# Nanobody variants against a MoaF-related domain-containing protein

Target, the MoaF-related domain-containing protein of Sinorhizobium psoraleae: MTANNVQAIREGSILSYEWTEGGFTGNVYEVTLLPKGKLTWRGLEGSESGQSAIEDQVTVREVAPGVTQVAWLESVGYTVNLIIVPGEGRVFGLVTNGTEFYPHAGKLREVR

Starting nanobody, numbered sequentially: EVQLVESGGGLVQAGGSLRLSCVASGITIEDDILAWYRQPPGNERDWVATIIDDEIFYADSVKGRFTVSRDNAKNTLYLQMNSLEPEDTATYYCWDRDNSIWGQGTLVTVSS

Co-folded model of the target and the binder:
Amino acid sequence: MTANNVQAIREGSILSYEWTEGGFTGNVYEVTLLPKGKLTWRGLEGSESGQSAIEDQVTVREVAPGVTQVAWLESVGYTVNLIIVPGEGRVFGLVTNGTEFYPHAGKLREVR
Amino acid sequence: EVQLVESGGGLVQAGGSLRLSCVASGITIEDDILAWYRQPPGNERDWVATIIDDEIFYADSVKGRFTVSRDNAKNTLYLQMNSLEPEDTATYYCWDRDNSIWGQGTLVTVSS
Repeated sequence: MTANNVQAIREGSILSYEWTEGGFTGNVYEVTLLPKGKLTWRGLEGSESGQSAIEDQVTVREVAPGVTQVAWLESVGYTVNLIIVPGEGRVFGLVTNGTEFYPHAGKLREVR
Repeated sequence: EVQLVESGGGLVQAGGSLRLSCVASGITIEDDILAWYRQPPGNERDWVATIIDDEIFYADSVKGRFTVSRDNAKNTLYLQMNSLEPEDTATYYCWDRDNSIWGQGTLVTVSS
């Protein structure tokens, strides 16, 4: 058995995840990581289904073995901070815009 | 029927060039986010390039050697591959993010 069947999170990675706790429970997103501090995302299911954006000011960092932070500032003013744990199939998130504060937890559907 | 069909793969010597085509049918790709990925034999799928509108993002390993273009009149995405190296050997897939569709792939073999 290879310890490496969890794909590393890097430029070009396609992530999908579902919030199971928090105000946006049931929303499903897809994120594609790009070079030069960019990503694109879209809503697959839930209240943001069909919405999409390209974001810059993106940080991706392996903060511990198998634990990756993906954080960005959205053009509409929200800051998003994800902690992604592929080995546990989990994702944790914080979405904030100065006065709003939306912590989330959920499940990681795919890393491709 | 909705599909993406890659073509143009084959055997080429190191230093050579190939042009891959990805023809879409049943959908229009003009406004879609499109990408090329490749899967080397026995390895995980690697990101190659993504086109968003007229901006193109490349993996470091192909930058300067590969060029993506889109011909909306022909509903076709292209990958021009120059200065090919043996490590470019892979099955190449196109992906339409907006329609969630992958092509079947076209094999490129670069001999040393």

All structures and outcomes here were computed predictions, not experimental measurements.

## CDR3 and its CDR1 and CDR2 neighbours

The R97Y, S100D variant was predicted to bind about as well as its parent, the starting design. Y97 removed a positive charge beside target R42, and D100 formed salt bridges with target R42 and R112. Hydrogen bonds to target T40 and S52 were lost, however, and D100 sat near the like-charged target E30, so gains and losses may have cancelled. Neither mutation was kept.

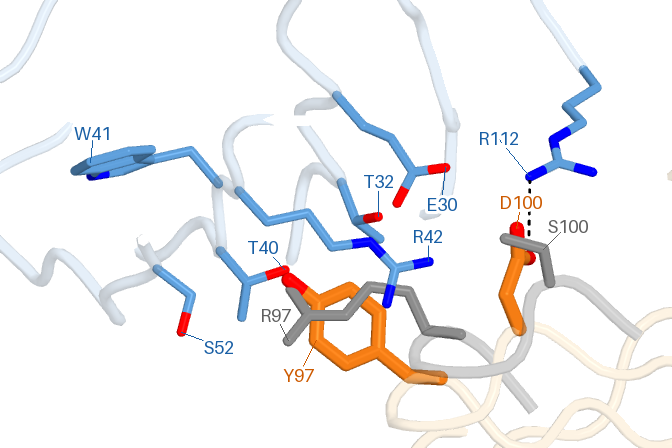
R97Y and S100D near target E30, T40, R42 and R112, with old side chains gray, new ones orange and target residues blue. Here and below, any dashes link polar atoms that lie close in one sampled model; the description keeps to bonds found in a majority of the models.

With I52V and R97Y included, the binder was expected to underperform the parent badly. Binder I52 had rested against target I54, and R97 had hydrogen-bonded to target T40 and S52. No reliable complex emerged to explain the drop, and the parent stayed.

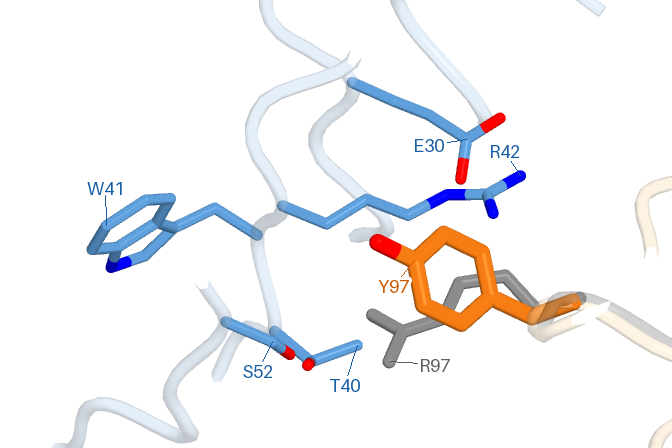
R97Y, overlaid on the parent's pose, near target E30, T40, R42 and S52.

Carrying T50M and R97M, the binder bound far worse than the parent in the prediction. Methionine may have crowded target L34, which the small T50 had touched, and could not replace the side-chain hydrogen bonds of binder R97. The placement was too uncertain to check either idea.

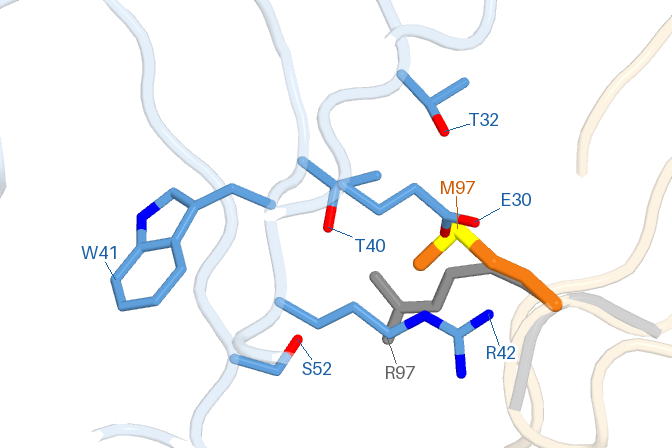
R97M, overlaid on the parent's pose, near target E30, T40, R42 and S52.

The I33F and Y58W changes seemed to hurt predicted binding severely. Both added bulk, one against target T40 and the other where the binder only grazed target P35. Without a dependable structure, neither could be singled out.

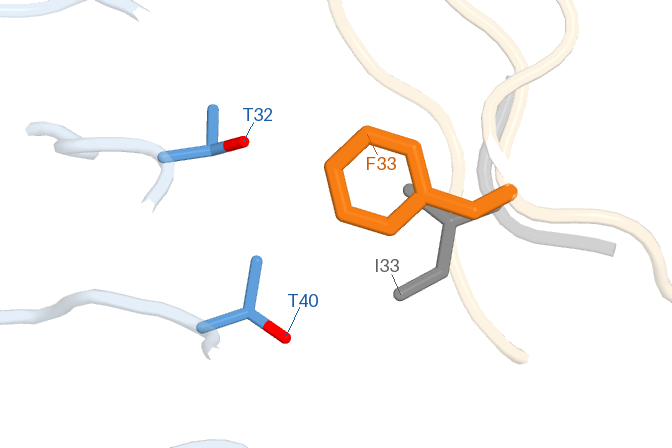
I33F beside target T32 and T40.

The I33Q, R97D variant was predicted to bind more tightly and became the parent. Q33 kept the packing against target T40 and added a hydrogen bond to it. D97 replaced a like-charge pairing with a salt bridge to target R42, despite lying near target E30, and binder D98 also bridged to that arginine. Better polar matching was a plausible cause, though the two mutations were not separated.

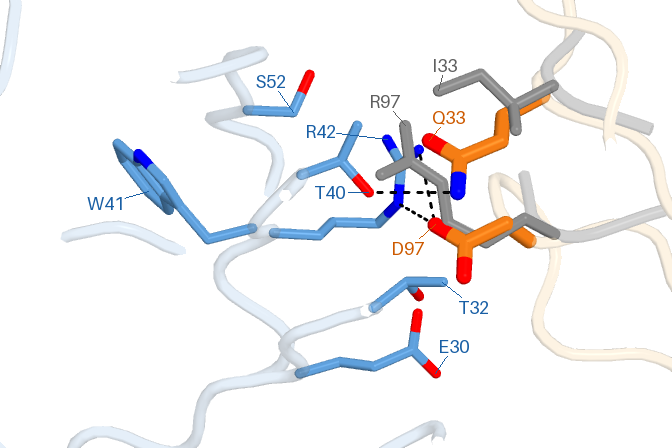
I33Q and R97D among target E30, T32, T40 and R42.

## CDR2 and CDR3 along the target's strands

With I52A and N in place of D at position 98 (D98N), the binder was expected to outbind the parent, and both were carried forward. Binder position 52 only brushed target L34, T40 and I54 before and after, while N98 traded a salt bridge with target R42 for a hydrogen bond. Elsewhere, binder E55 gained a salt bridge to target K38 and F57 reached target I54, perhaps because alanine let CDR2 settle closer.

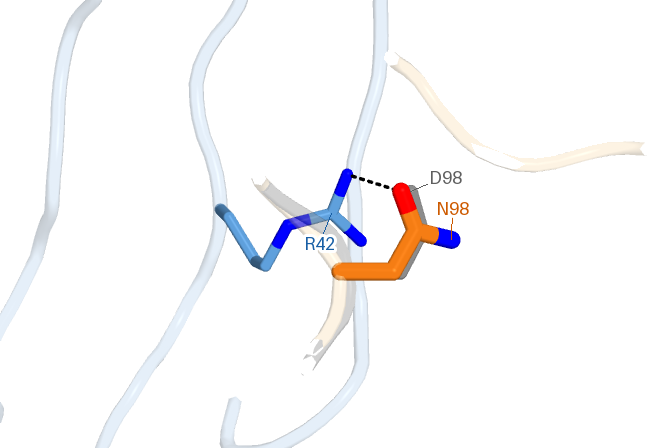
D98N beside target R42.

Carrying D53F and S100G, the binder was modelled as binding better and became the new parent. Binder D53 had hardly reached target I54, whereas F53 lay across target T40, S52, A53 and I54. G100 made no stable contact. The ring's coverage of this partly hydrophobic patch was the likelier explanation, although glycine could have altered the loop.

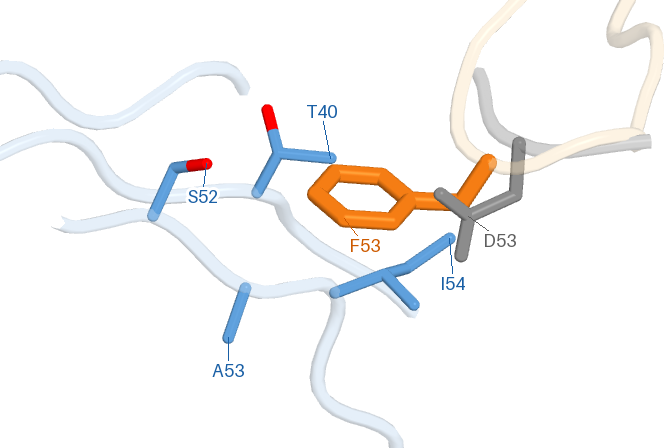
D53F against target T40, S52, A53 and I54.

The F53L and D97I changes appeared to weaken computed binding greatly. They removed both the flat ring and the charge that paired with target R42. Either loss could have mattered, but no trustworthy pose was available to tell.

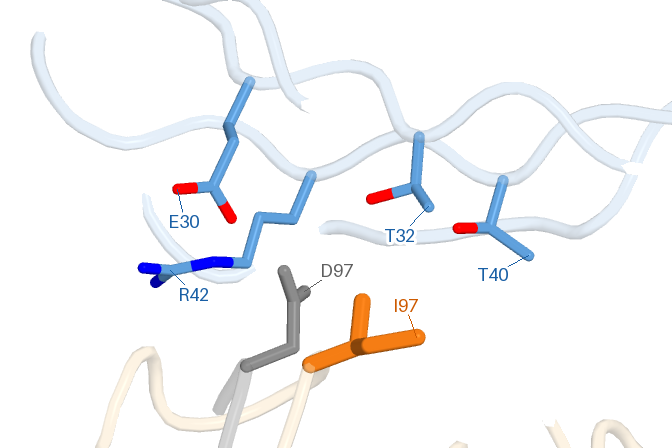
D97I near target E30, T32, T40 and R42.

The A52N, Y58D variant was predicted to bind much less tightly than the parent. Neither position made more than glancing contact before or after, yet binder F53 lost its packing against target T40, A53 and I54. This suggested an indirect effect, with one or both mutations disturbing how CDR2 presented the ring.

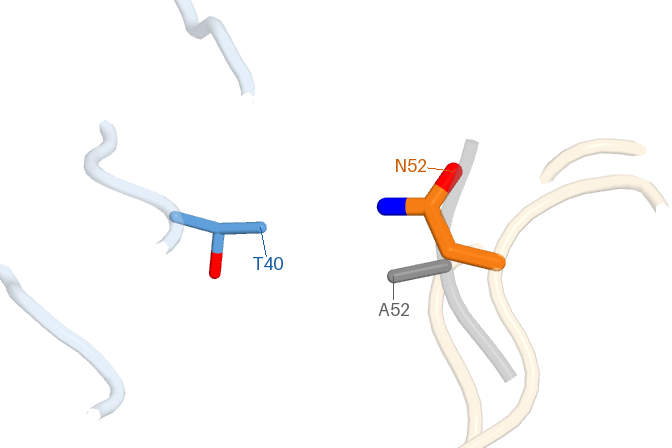
A52N beside target T40.

With Y58L and D97E included, the binder was expected to fall far short of the parent. Glutamate kept the charge that had paired with target R42 but lengthened the side chain, while leucine removed a ring at the margin near target P35. The complex was too uncertain to show whether reach or loop support was at fault.

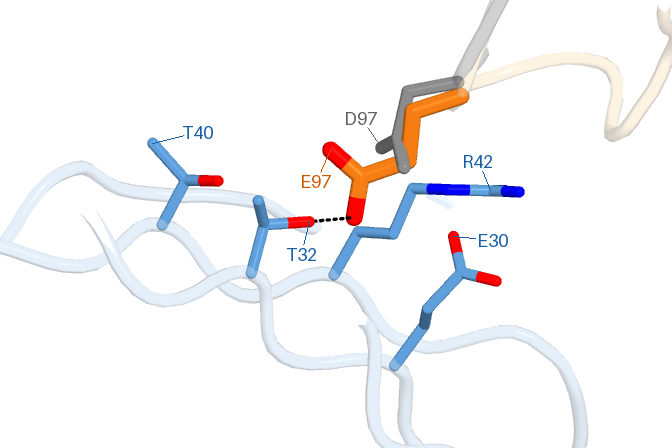
D97E near target E30, T32, T40 and R42.

Carrying F53W and Y58F, the binder bound like the parent in the model, and the parent was retained. W53 covered the same target residues, T40, S52, A53 and I54, and F58 still skimmed target P35. The patch apparently accepted a larger ring, and the hydroxyl of binder Y58 seemed dispensable.

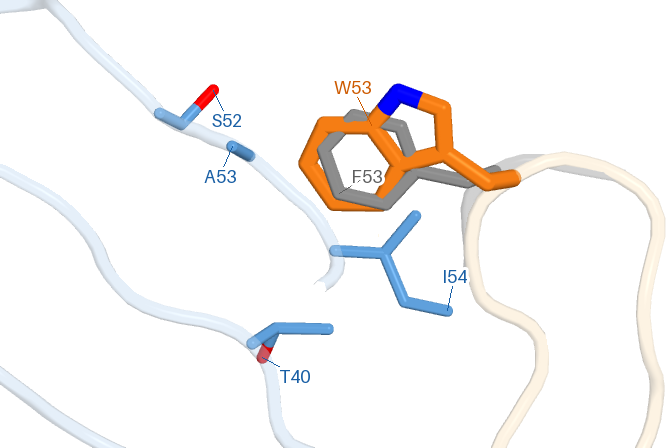
F53W against target T40, S52, A53 and I54.

The D97W and N98W changes seemed to do great harm to predicted binding. Two bulky rings replaced the small polar side chains that had held target R42 through a salt bridge and a hydrogen bond. Crowding and lost pairing were both plausible, though no binding mode was resolved with confidence.

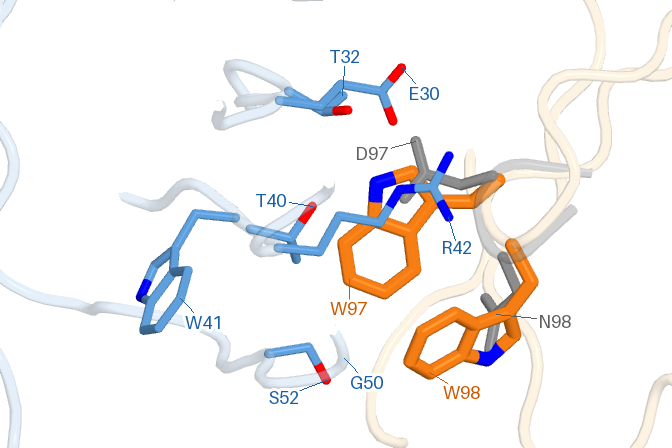
D97W and N98W near target E30, T40, R42 and S52.

## The CDR2 face from target L34 to I54

The E55V, F57H variant was predicted to bind far less tightly than the parent. Valine could not keep the salt bridge to target K38, and histidine offered a smaller, more polar ring where F57 had lain against target L34, P35, K38 and I54. Those losses were inferred from the parent, since the variant had no reliable placement.

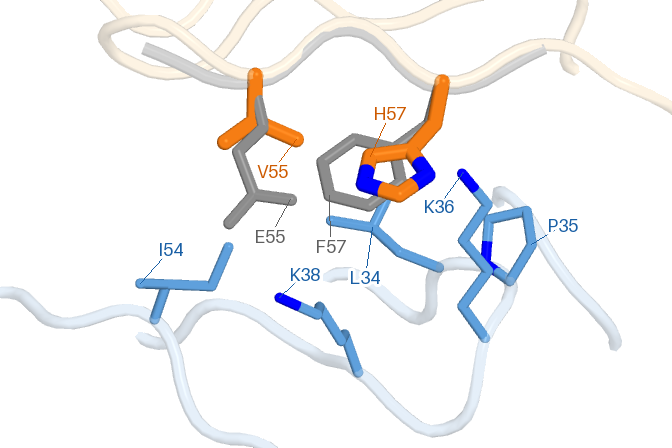
E55V and F57H, overlaid on the parent's pose, near target L34, P35, K38 and I54.

With F53Y and F57Y included, the binder was expected to track the parent closely, and neither was adopted. Y53 added hydrogen bonds to target S52 and the backbone of target A53. Meanwhile, Y57 lost the packing against target I54, and binder E55 lost its bridge to target K38, possibly offsetting that gain.

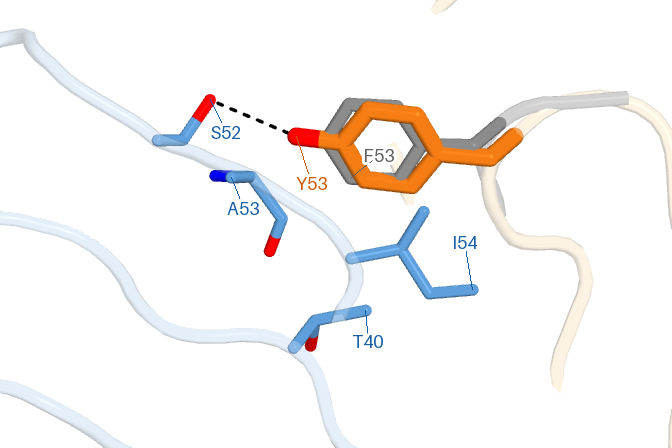
F53Y against target T40, S52, A53 and I54.

Carrying F53I and Y58N, the binder was computed to bind far worse than the parent. Branched isoleucine may have covered the patch around target A53 less well than a flat ring, and asparagine may have weakened support for CDR2. No credible structure distinguished the two.

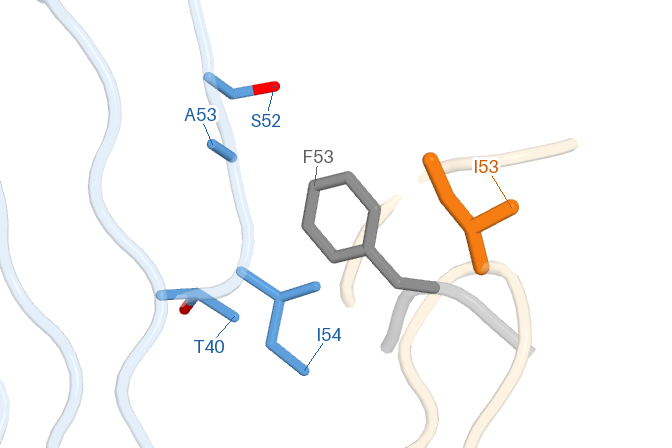
F53I near target T40, S52, A53 and I54.

The F53Y and F57E changes seemed to reduce predicted binding sharply, leaving the pose uncertain. Because Y53 had been tolerated alongside Y57, suspicion fell on E57, which put a charge where a ring had met the nonpolar target L34, P35 and I54. The nearby target K38 apparently did not compensate.

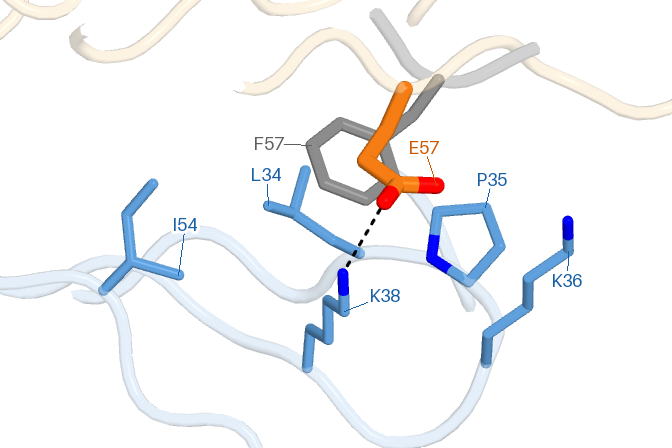
F57E near target L34, P35, K38 and I54.

## The whole interface

The best design carried I33Q, I52A, D53F, R97D, D98N and S100G. It was predicted to bind far better than the starting nanobody, with a confidently modelled interface.

Its sequence: EVQLVESGGGLVQAGGSLRLSCVASGITIEDDQLAWYRQPPGNERDWVATIAFDEIFYADSVKGRFTVSRDNAKNTLYLQMNSLEPEDTATYYCWDDNNGIWGQGTLVTVSS

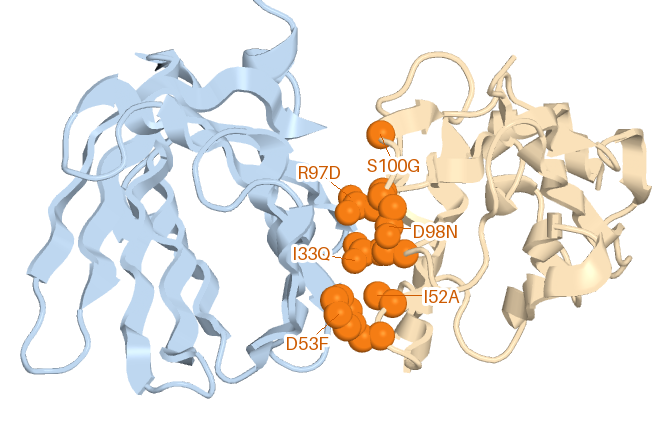
The final complex, with the target pale blue, the binder pale orange and side chains that differ from the start as orange spheres.

In this design, unchanged binder residues supplied much of the interface: Y37, W95 and W102 against target I14, W47 against target E11, G12 and P35, T50 against target L34, and D46 paired with target R10. Of these, only T50 was ever varied.

Around that base, the predictions favored aromatic rings at binder 53 and 57. Phenylalanine, tryptophan or tyrosine suited position 53, over target T40 and S52 to I54, while phenylalanine or tyrosine suited position 57, over target L34 and P35. They also favored matched polar partners: binder Q33 for target T40, E55 for target K38, and the short D97 and N98 for target R42. Small residues at binder 52 and 100 accompanied these gains.

The predictions disfavored variants with aliphatic residues at binder 53, histidine or glutamate at 57, or longer or hydrophobic replacements for D97. Binder 58 made little contact, yet only tyrosine and phenylalanine appeared there in designs that held up. Since every variant carried two mutations, these preferences were inferences from pairs.